# Designing a minibinder against a DUF3870 domain-containing protein

The target is a DUF3870 domain-containing protein from Desulfovibrionaceae.

Target sequence: MSNTSESCILIGGYAQPPKETAANFAYSILSCQLLINKKSHCVVHCHFNTISPLTSEYLNDMIFGYCFDNPIDPLLEKIQSHMYLSITSSVVHALRNAQERFKQIEIPD

Starting binder sequence: SNSPEEIEKALQYLVNNVNNIIEILDIAGHDDPDAIDIVERAIEFLEEHGGDKYQDAIDKLKEALAQQ

A model of the two together, with the target as the first chain:
Amino acid sequence: MSNTSESCILIGGYAQPPKETAANFAYSILSCQLLINKKSHCVVHCHFNTISPLTSEYLNDMIFGYCFDNPIDPLLEKIQSHMYLSITSSVVHALRNAQERFKQIEIPD
Amino acid sequence: SNSPEEIEKALQYLVNNVNNIIEILDIAGHDDPDAIDIVERAIEFLEEHGGDKYQDAIDKLKEALAQQ
Repeated sequence: MSNTSESCILIGGYAQPPKETAANFAYSILSCQLLINKKSHCVVHCHFNTISPLTSEYLNDMIFGYCFDNPIDPLLEKIQSHMYLSITSSVVHALRNAQERFKQIEIPD
Repeated sequence: SNSPEEIEKALQYLVNNVNNIIEILDIAGHDDPDAIDIVERAIEFLEEHGGDKYQDAIDKLKEALAQQ
């Protein structure tokens, strides 16, 4: 275990569910947390609050090492080409939300 | 969609994920109107379709909205 609090920040992201009140609203609720290295801006760990832990572990493997200074679309395309679940679009939205939050953060020295 | 079976599955999903729904408030901020809307819509769905059966989940969500 490294000294995570000295080298990393923790940010979150979530998917905005559709405005309908039908049952699909419930399944569109998804959030994630990303542990990001302060200097490299690269993801060290991530977790998604998916029903199956396998899904979150698979996402962590795919996202590990992605650097937010780079365009995000290649990562999103990688996820979409390897994950064939009903929540895939929510994962994409949660990651875009996390990217927007990262852009707004003034990372301390 | 709108079948009773689909609605019951959605109710169970919300109940099983109350803490994850509350976490959205922590991520976005407890005064973020989009996050509040998500939690309020979950409460409304549970009240409309689940009634007293899901009161514990409803209470947790309402308590989370009341915190600042």

All structures and binding effects described here are computed predictions, not measurements.

## 1. Phe45→Ile

Phe45, in the binder's second helix, rests against target Thr21 and Ala23. What happens when its ring gives way to a branched aliphatic side chain?

Predicted affinity rises sharply, and this design becomes the reference, the best so far and the basis for further swaps. Ile45 meets target Ala22 and Phe25, while binder Asn2 and Ala10 gain contacts with target Thr21 and Ala22, respectively. The smaller side chain probably lets this target segment settle more snugly against the binder.

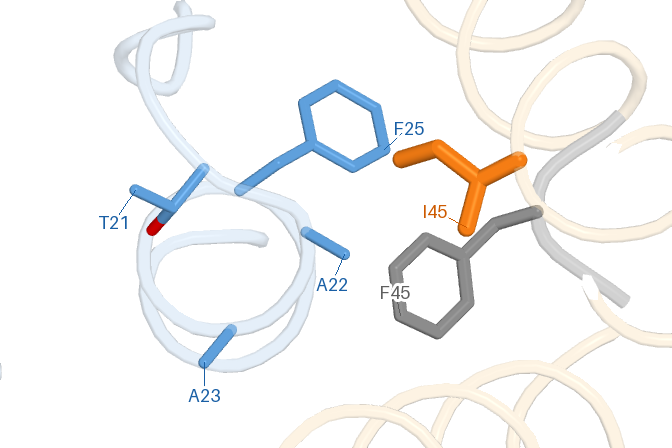
Phe45→Ile near target Thr21, Ala22, Ala23 and Phe25, with the old side chain gray, the new one orange and target residues blue. The close-ups each come from a single predicted structure, whose polar contacts are dashed; the text follows the consensus of the predictions, so the two can differ.

## 2. Leu14→Asn and Asn20→His

In the binder's first helix, Leu14 lies against target Phe25 and Ala26, and Asn20 against target Asn49. How does the design respond to an amide at 14 and an imidazole at 20?

The pair is predicted to diminish binding greatly. His20 still meets target Asn49, but Asn14 loses target Phe25, and binder Asn2 and Asp32 lose hydrogen bonds. A polar group on a nonpolar patch is a plausible cause, though the swaps are not separated.

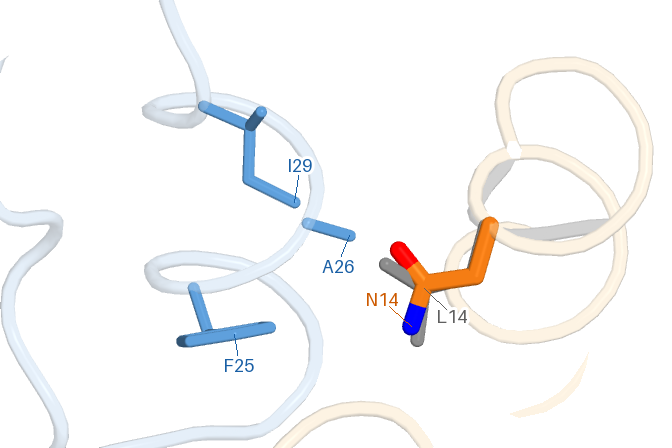
Leu14→Asn beside target Phe25, Ala26 and Ile29.

## 3. Ile24→Pro and Ala42→Leu

Binder Ile24, in the first helix, touches target Tyr14, and Ala42, in the second, touches target Phe25. What do proline and leucine do in their places?

Predicted affinity falls steeply. The variant has no reliably modelled placement on the target, so its contacts cannot be read. Proline lacks the backbone NH that a helix needs and may distort it; leucine could also crowd the interface.

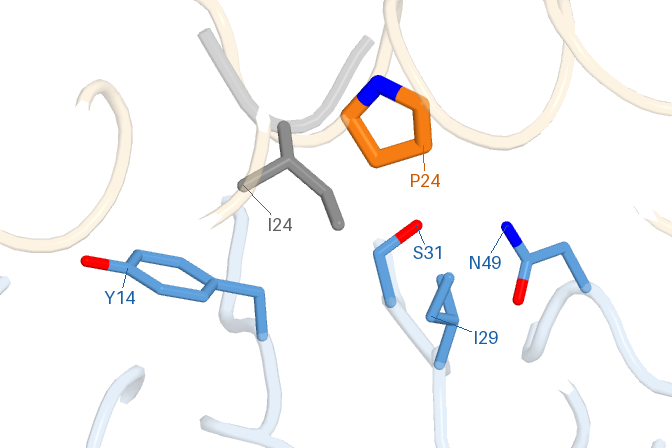
Ile24→Pro, laid onto the earlier design's pose, with target Tyr14, Ile29, Ser31 and Asn49.

## 4. Asp34→Asn and Ala42→Ser

Binder Asp34, in the second helix, only grazes target Tyr14 and Gln16, while Ala42 contacts target Phe25. Does it matter if one loses its charge and the other gains a hydroxyl?

Predicted affinity holds about level, and the reference stays. Asn34 leans on target Gln16, Ser42 merely brushes target Phe25 and Ile29, and binder Leu14 and Ile38 lose touch with that Phe25. Either these modest changes matter little or they offset each other.

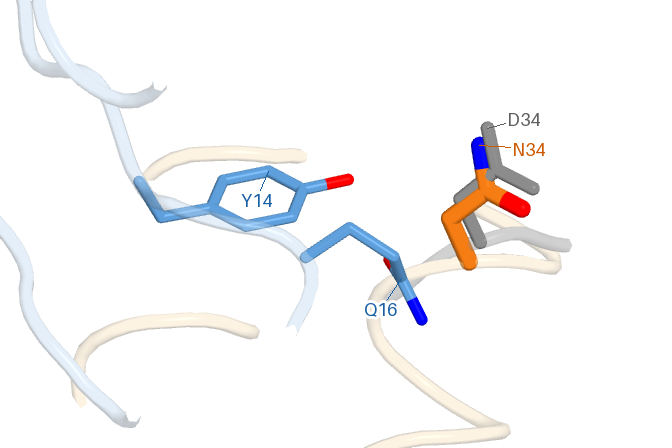
Asp34→Asn near target Tyr14 and Gln16.

## 5. Asn20→Val

Binder Asn20 sits against target Asn49. What difference does a nonpolar side chain of similar size make?

Predicted binding is essentially unchanged, so the swap is not kept. Val20 adds contact with target Ile29, and binder Glu23 gains hydrogen bonds to target Ser31 and Asn49, but binder Asn2 and Asp32 lose theirs. The gains and losses may cancel.

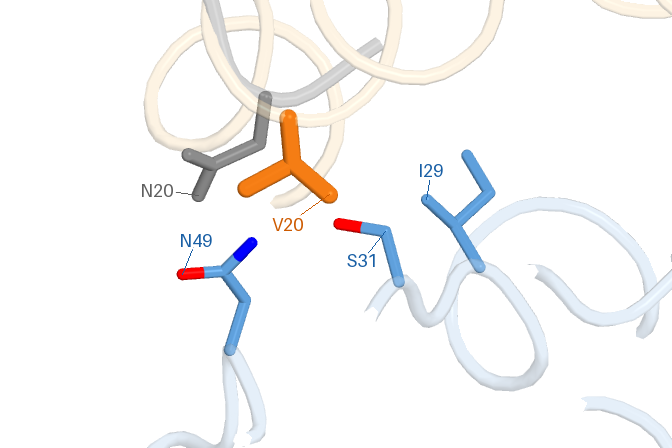
Asn20→Val among target Ile29, Ser31 and Asn49.

## 6. Ile24→His

Binder Ile24 presses against the target's Tyr14, a strand residue. How does a polar ring fare there?

The swap is computed to be strongly unfavorable. His24 contacts target Ser31 instead of Tyr14, binder Ile27 loses target Gly13, and binder Leu14 and Ala42 lose target Phe25. The site seems to need a compact hydrophobic side chain on an intact helix, which also fits the proline result.

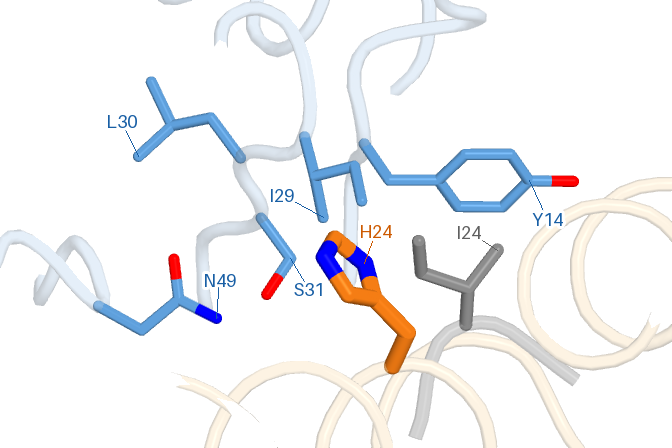
Ile24→His with target Tyr14, Ile29, Leu30, Ser31 and Asn49.

## 7. Ile27→His and Ile38→Val

Binder Ile27, in the first helix, covers target Gly12 and Gly13. Ile38, in the second, reaches target Tyr14, Gln16, Pro17 and Phe25. What follows from making the first polar and the second shorter?

Predicted affinity falls a long way. His27 turns to target Ser31, Cys32 and Gln33, hydrogen bonding to the serine, while binder Glu23 loses its bond to that Gln33. Val38 retains only target Pro17 and Phe25. Glycines leave a flat surface for a hydrophobic side chain to cover, so either uncovering them or underfilling the site at 38 could be responsible.

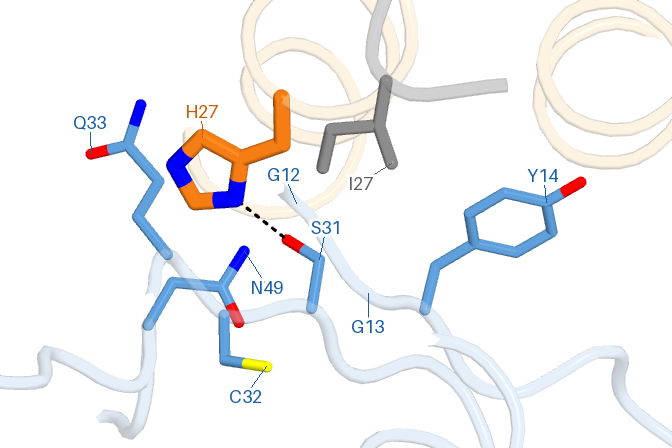
Ile27→His near target Gly12, Gly13, Ser31, Cys32 and Gln33.

## 8. Ala28→Tyr and Ile45→Trp

Binder Ala28, late in the first helix, touches target Tyr14, and Ile45 touches target Ala22 and Phe25. What is the effect of large aromatics at both positions?

Together they are computed to be highly unfavorable. Tyr28 hydrogen bonds to the target backbone from Gly12 to Tyr14 and reaches target Arg101, and Trp45 adds target Thr21. However, binder Ile27 loses target Gly13 and binder Ile38 loses target Phe25. One or both rings may gain contacts by displacing better-fitting neighbors.

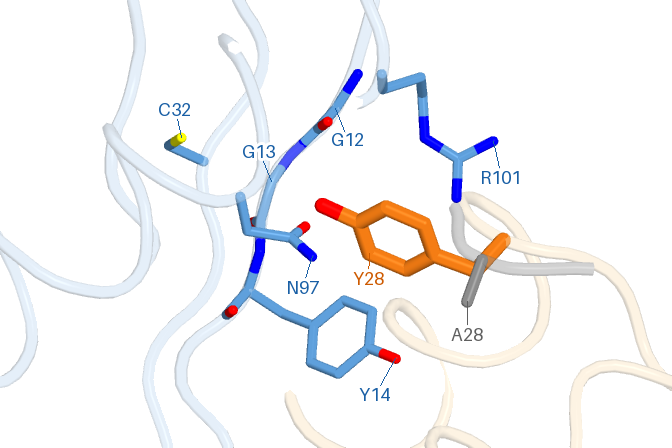
Ala28→Tyr beside target Gly12, Gly13, Tyr14 and Arg101.

## 9. Ala28→Gly and Glu44→Asp

Binder Ala28 contacts target Tyr14, whereas Glu44, in the second helix, has no lasting contact with the target. How does trimming a carbon from each play out?

The pair is predicted to boost binding and becomes the reference. Gly28 only skims target Tyr14 and Arg101, and Asp44 stays clear of the target, but binder Ile27 and Asp34 now lie against that Tyr14, and binder Glu23 bonds to target Asn49. Removing the methyl may allow a closer approach, although Asp44 could contribute too.

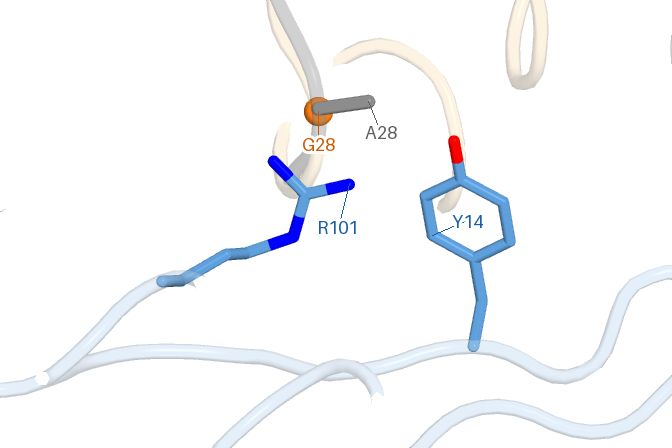
Ala28→Gly next to target Tyr14 and Arg101.

## 10. Ala10→Ser and Leu14→Ile

Along the binder's first helix, Ala10 meets target Ala22 and Ala23, and Leu14 meets target Phe25 and Ala26. What comes of adding a hydroxyl at 10 and moving the branch at 14?

Predicted affinity falls. Ile14 keeps both partners, but Ser10 loses target Ala23, and a salt bridge between binder Asp37 and target Lys19 disappears. A hydroxyl may suit the target's methyl groups poorly, though isoleucine's shape could share the blame.

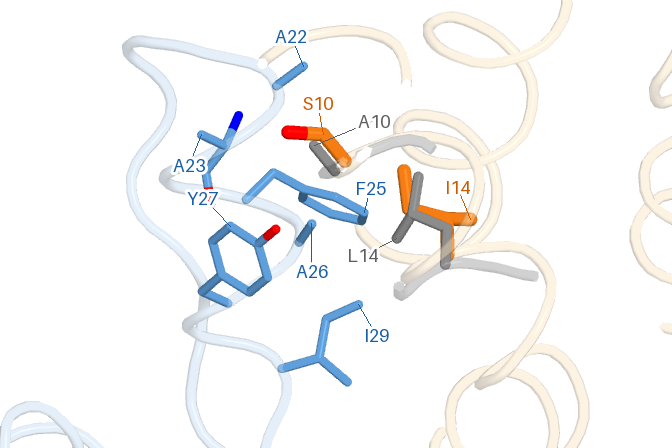
Ala10→Ser and Leu14→Ile facing target Ala22, Ala23, Phe25 and Ala26.

## 11. Glu23→Thr and Ala35→Val

Binder Glu23, in the first helix, hydrogen bonds to target Gln33 and Asn49. Ala35, in the second, touches target Tyr14 and bonds to it through its backbone. How do two β-branched replacements perform?

They are predicted to diminish binding severely. Thr23 makes neither of glutamate's bonds, and Val35 touches target Tyr14 without the backbone bond. Binder Asp32 also loses its links to target Tyr14 and Arg101. Threonine is probably too short, and valine may crowd the tyrosine.

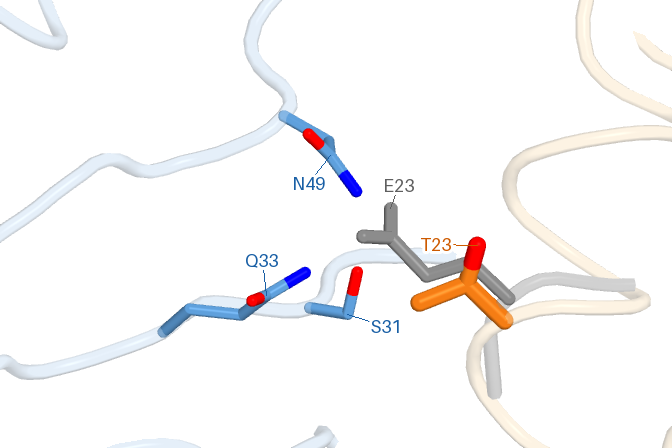
Glu23→Thr near target Ser31, Gln33 and Asn49.

## 12. Ala10→Pro and Asp32→Tyr

Binder Ala10 adjoins target Ala22 and Ala23. Asp32, in the loop between the binder's helices, hydrogen bonds to target Tyr14 and forms a salt bridge with target Arg101. Where do proline and tyrosine take the design?

The combination is computed to be unfavorable. Pro10 trades target Ala22 for Tyr27. Tyr32 lies against target Arg101 and bonds to target Gln104, but aspartate's interactions are gone, as is binder Ala35's backbone bond. Either the lost charge pair or a strained helix could explain the decline.

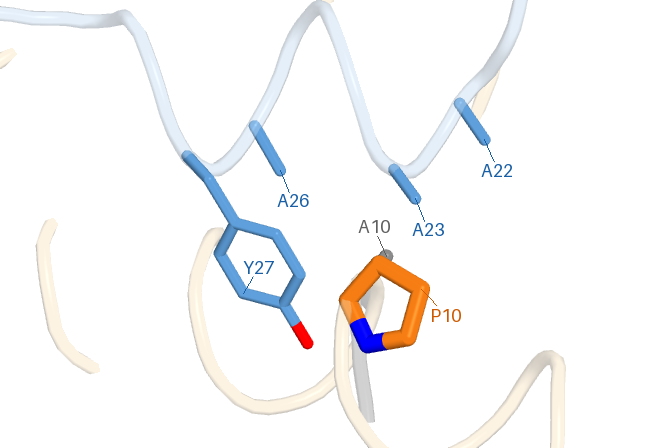
Ala10→Pro with target Ala22, Ala23, Ala26 and Tyr27.

## 13. Ile38→Tyr

Binder Ile38 nestles among target Tyr14, Gln16, Pro17 and Phe25. What does an aromatic ring do in this site?

Predicted affinity falls heavily. Tyr38 keeps those partners except Gln16, but binder Glu23 loses its bond to target Asn49, binder Asp34 leaves target Tyr14, and binder Asp37 loses its bridge to target Lys19. The site appears closely matched to isoleucine's shape, so a ring may disturb the surrounding fit.

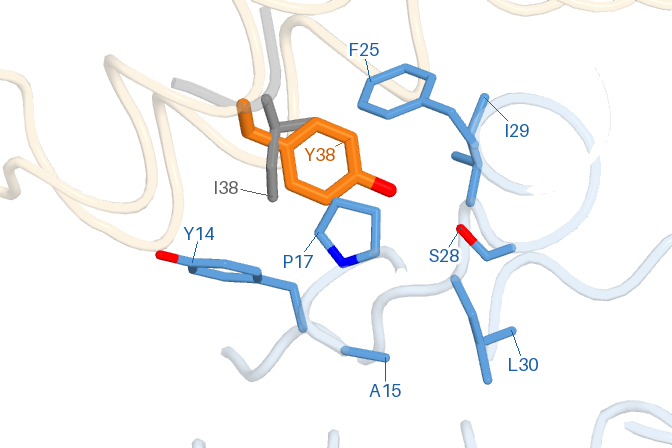
Ile38→Tyr among target Tyr14, Pro17, Phe25 and Ile29.

## 14. Asn2→Glu and Asp52→Gly

Binder Asn2, in the N-terminal loop, hydrogen bonds to target Thr21, while Asp52, in a later loop, makes no consistent target contact. What changes with glutamate at 2 and glycine at 52?

Predicted affinity rises, making this the new reference. Glu2 lies along target Thr21 and Ala22 and hydrogen bonds to the backbone of target Ala22 and Ala23. Those residues begin a helix, where free NH groups welcome a carboxylate. Such capping is a likely explanation, though Gly52, still away from the target, might help the binder's fold.

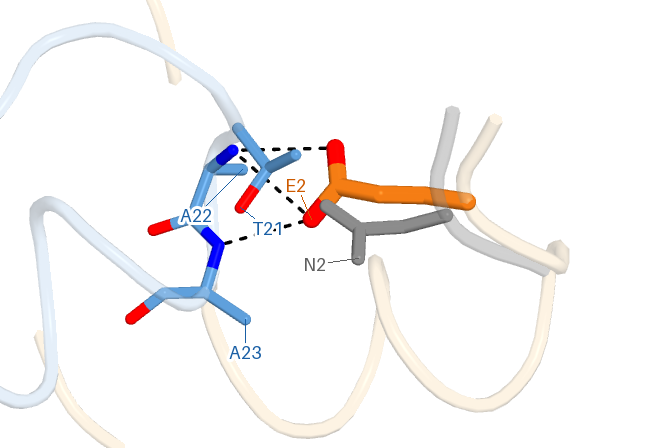
Asn2→Glu beside target Thr21, Ala22 and Ala23.

## 15. Asn20→Val and Asp31→Lys

Binder Asn20 still contacts target Asn49, and Asp31, in the loop between the helices, has no regular target partner. How does valine at 20 combine with a charge reversal at 31?

Predicted binding hardly moves, and neither swap is carried forward. Val20 keeps target Asn49, Lys31 finds no partner, and contacts elsewhere are both gained and lost. Together with round 5, this suggests that position 20 does not need its amide.

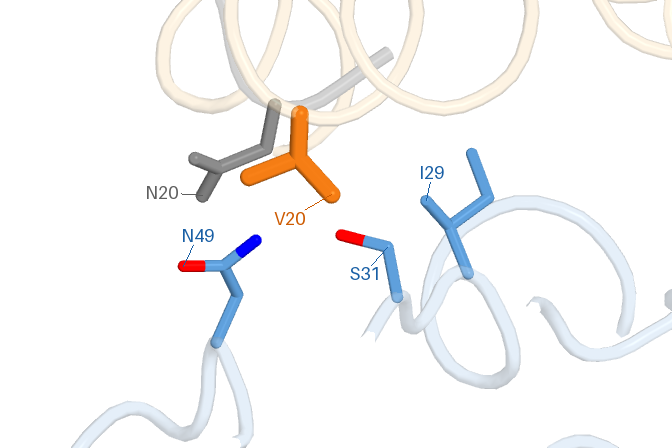
Asn20→Val with target Ile29, Ser31 and Asn49.

## 16. Ile45→Phe

Binder Ile45 sits against target Ala22 and Phe25. How does the original phenylalanine behave now that other positions have changed?

Restoring it is predicted to diminish binding sharply. Phe45 touches target Ala22 but not Phe25, and binder Ala10 loses that Ala22. This mirrors round 1 and supports the inference that the site fits a branched aliphatic side chain better than a ring.

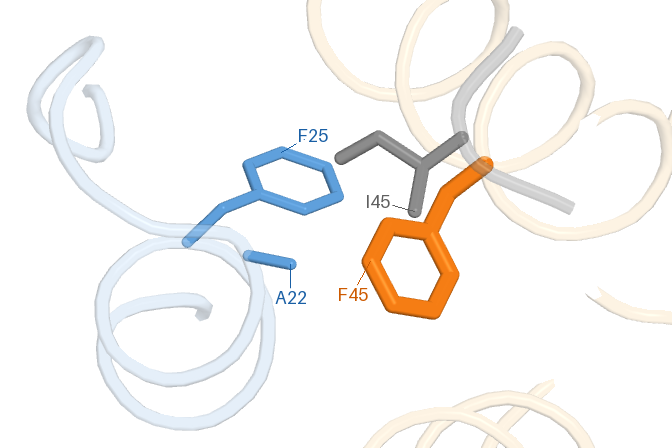
Ile45→Phe against target Ala22 and Phe25.

## 17. Asp34→Gln

Binder Asp34 now rests on target Tyr14. What does a longer, neutral side chain bring?

The swap is computed to be about neutral, and the reference stands. Gln34 touches the same tyrosine and other contacts persist. As with asparagine in round 4, the negative charge seems dispensable here.

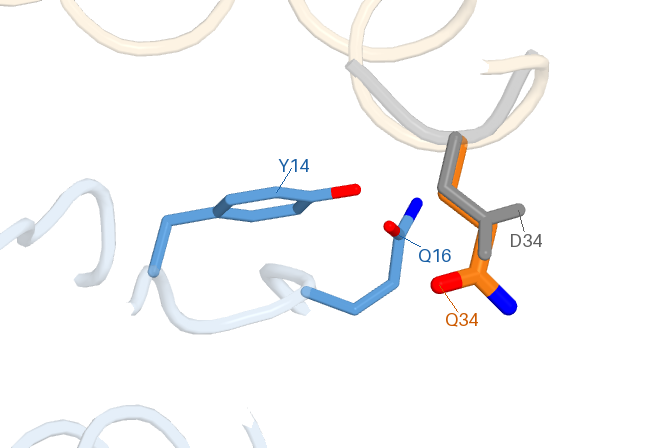
Asp34→Gln near target Tyr14 and Gln16.

## 18. Glu2→Val and Ile38→Lys

Binder Glu2 bonds to the backbone of target Ala22 and Ala23, and Ile38 contacts target Tyr14, Gln16, Pro17 and Phe25. What results from removing a charge at 2 and introducing one at 38?

Predicted affinity falls far below that of the reference. Val2 cannot cap the helix and just brushes target Ala23. Lys38 gains a salt bridge to target Glu20 and bonds to the backbone of target Ala15 and Ser28, but loses target Gln16 and Pro17. The new polar links may not repay the lost cap, the cost of burying a charge, or both.

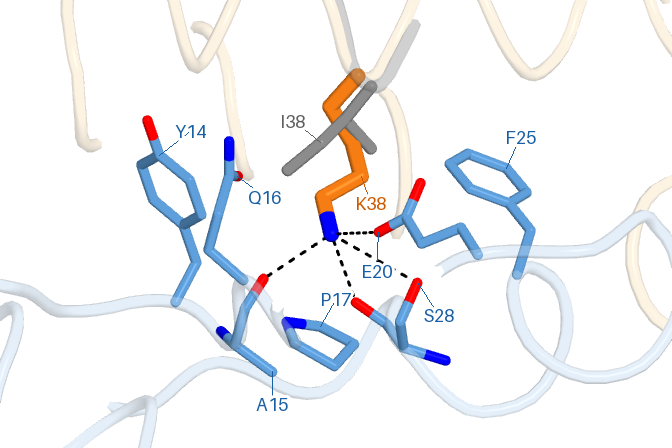
Ile38→Lys among target Tyr14, Ala15, Pro17, Glu20, Phe25 and Ser28.

## 19. Tyr13→Phe

Binder Tyr13, in the first helix, lies against target Ala26 and Tyr27. Does its hydroxyl matter?

Predicted affinity stays about the same, so tyrosine remains. Phe13 keeps both partners and also touches target Ile51. The ring probably supplies what this position contributes.

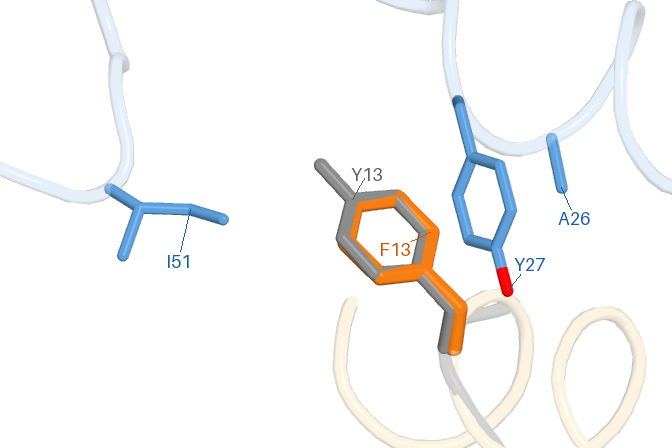
Tyr13→Phe beside target Ala26, Tyr27 and Ile51.

## What the predictions favor

The best design overall comes from round 14 and carries Asn2→Glu, Ala28→Gly, Glu44→Asp, Phe45→Ile and Asp52→Gly. Its predicted affinity is far above that of the starting binder, and its interface is modelled with confidence.

Final binder sequence: SESPEEIEKALQYLVNNVNNIIEILDIGGHDDPDAIDIVERAIDILEEHGGGKYQDAIDKLKEALAQQ

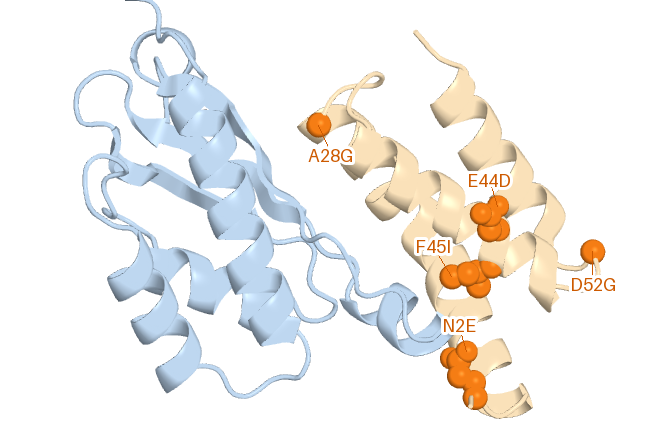
The final complex, with the target pale blue, the binder pale orange and side chains that differ from the start shown as orange spheres.

The predictions favor closely fitted aliphatic side chains around the target's Tyr14 and Phe25. Single swaps give the firmest evidence: binder Ile24 against Tyr14, Ile38 between the two rings, and Ile45 against Phe25. Paired swaps suggest keeping binder Leu14 and Ile27 hydrophobic and positions 10, 28 and 35 very small.

Around this core, the modelled interface favors well-placed carboxylates: binder Glu2 at the start of the target helix, Glu23 reaching target Gln33, and Asp32 linking target Tyr14 and Arg101. This evidence also comes from paired swaps. Binder positions 13, 20 and 34 tolerate phenylalanine, valine and glutamine, respectively.

The predictions argue against rings at binder positions 24, 38 and 45 and, less directly, against helical prolines, bulk at 28 and polar replacements in the hydrophobic core. Extra contacts alone are a poor guide, since a side chain that makes them can also unsettle its neighbors.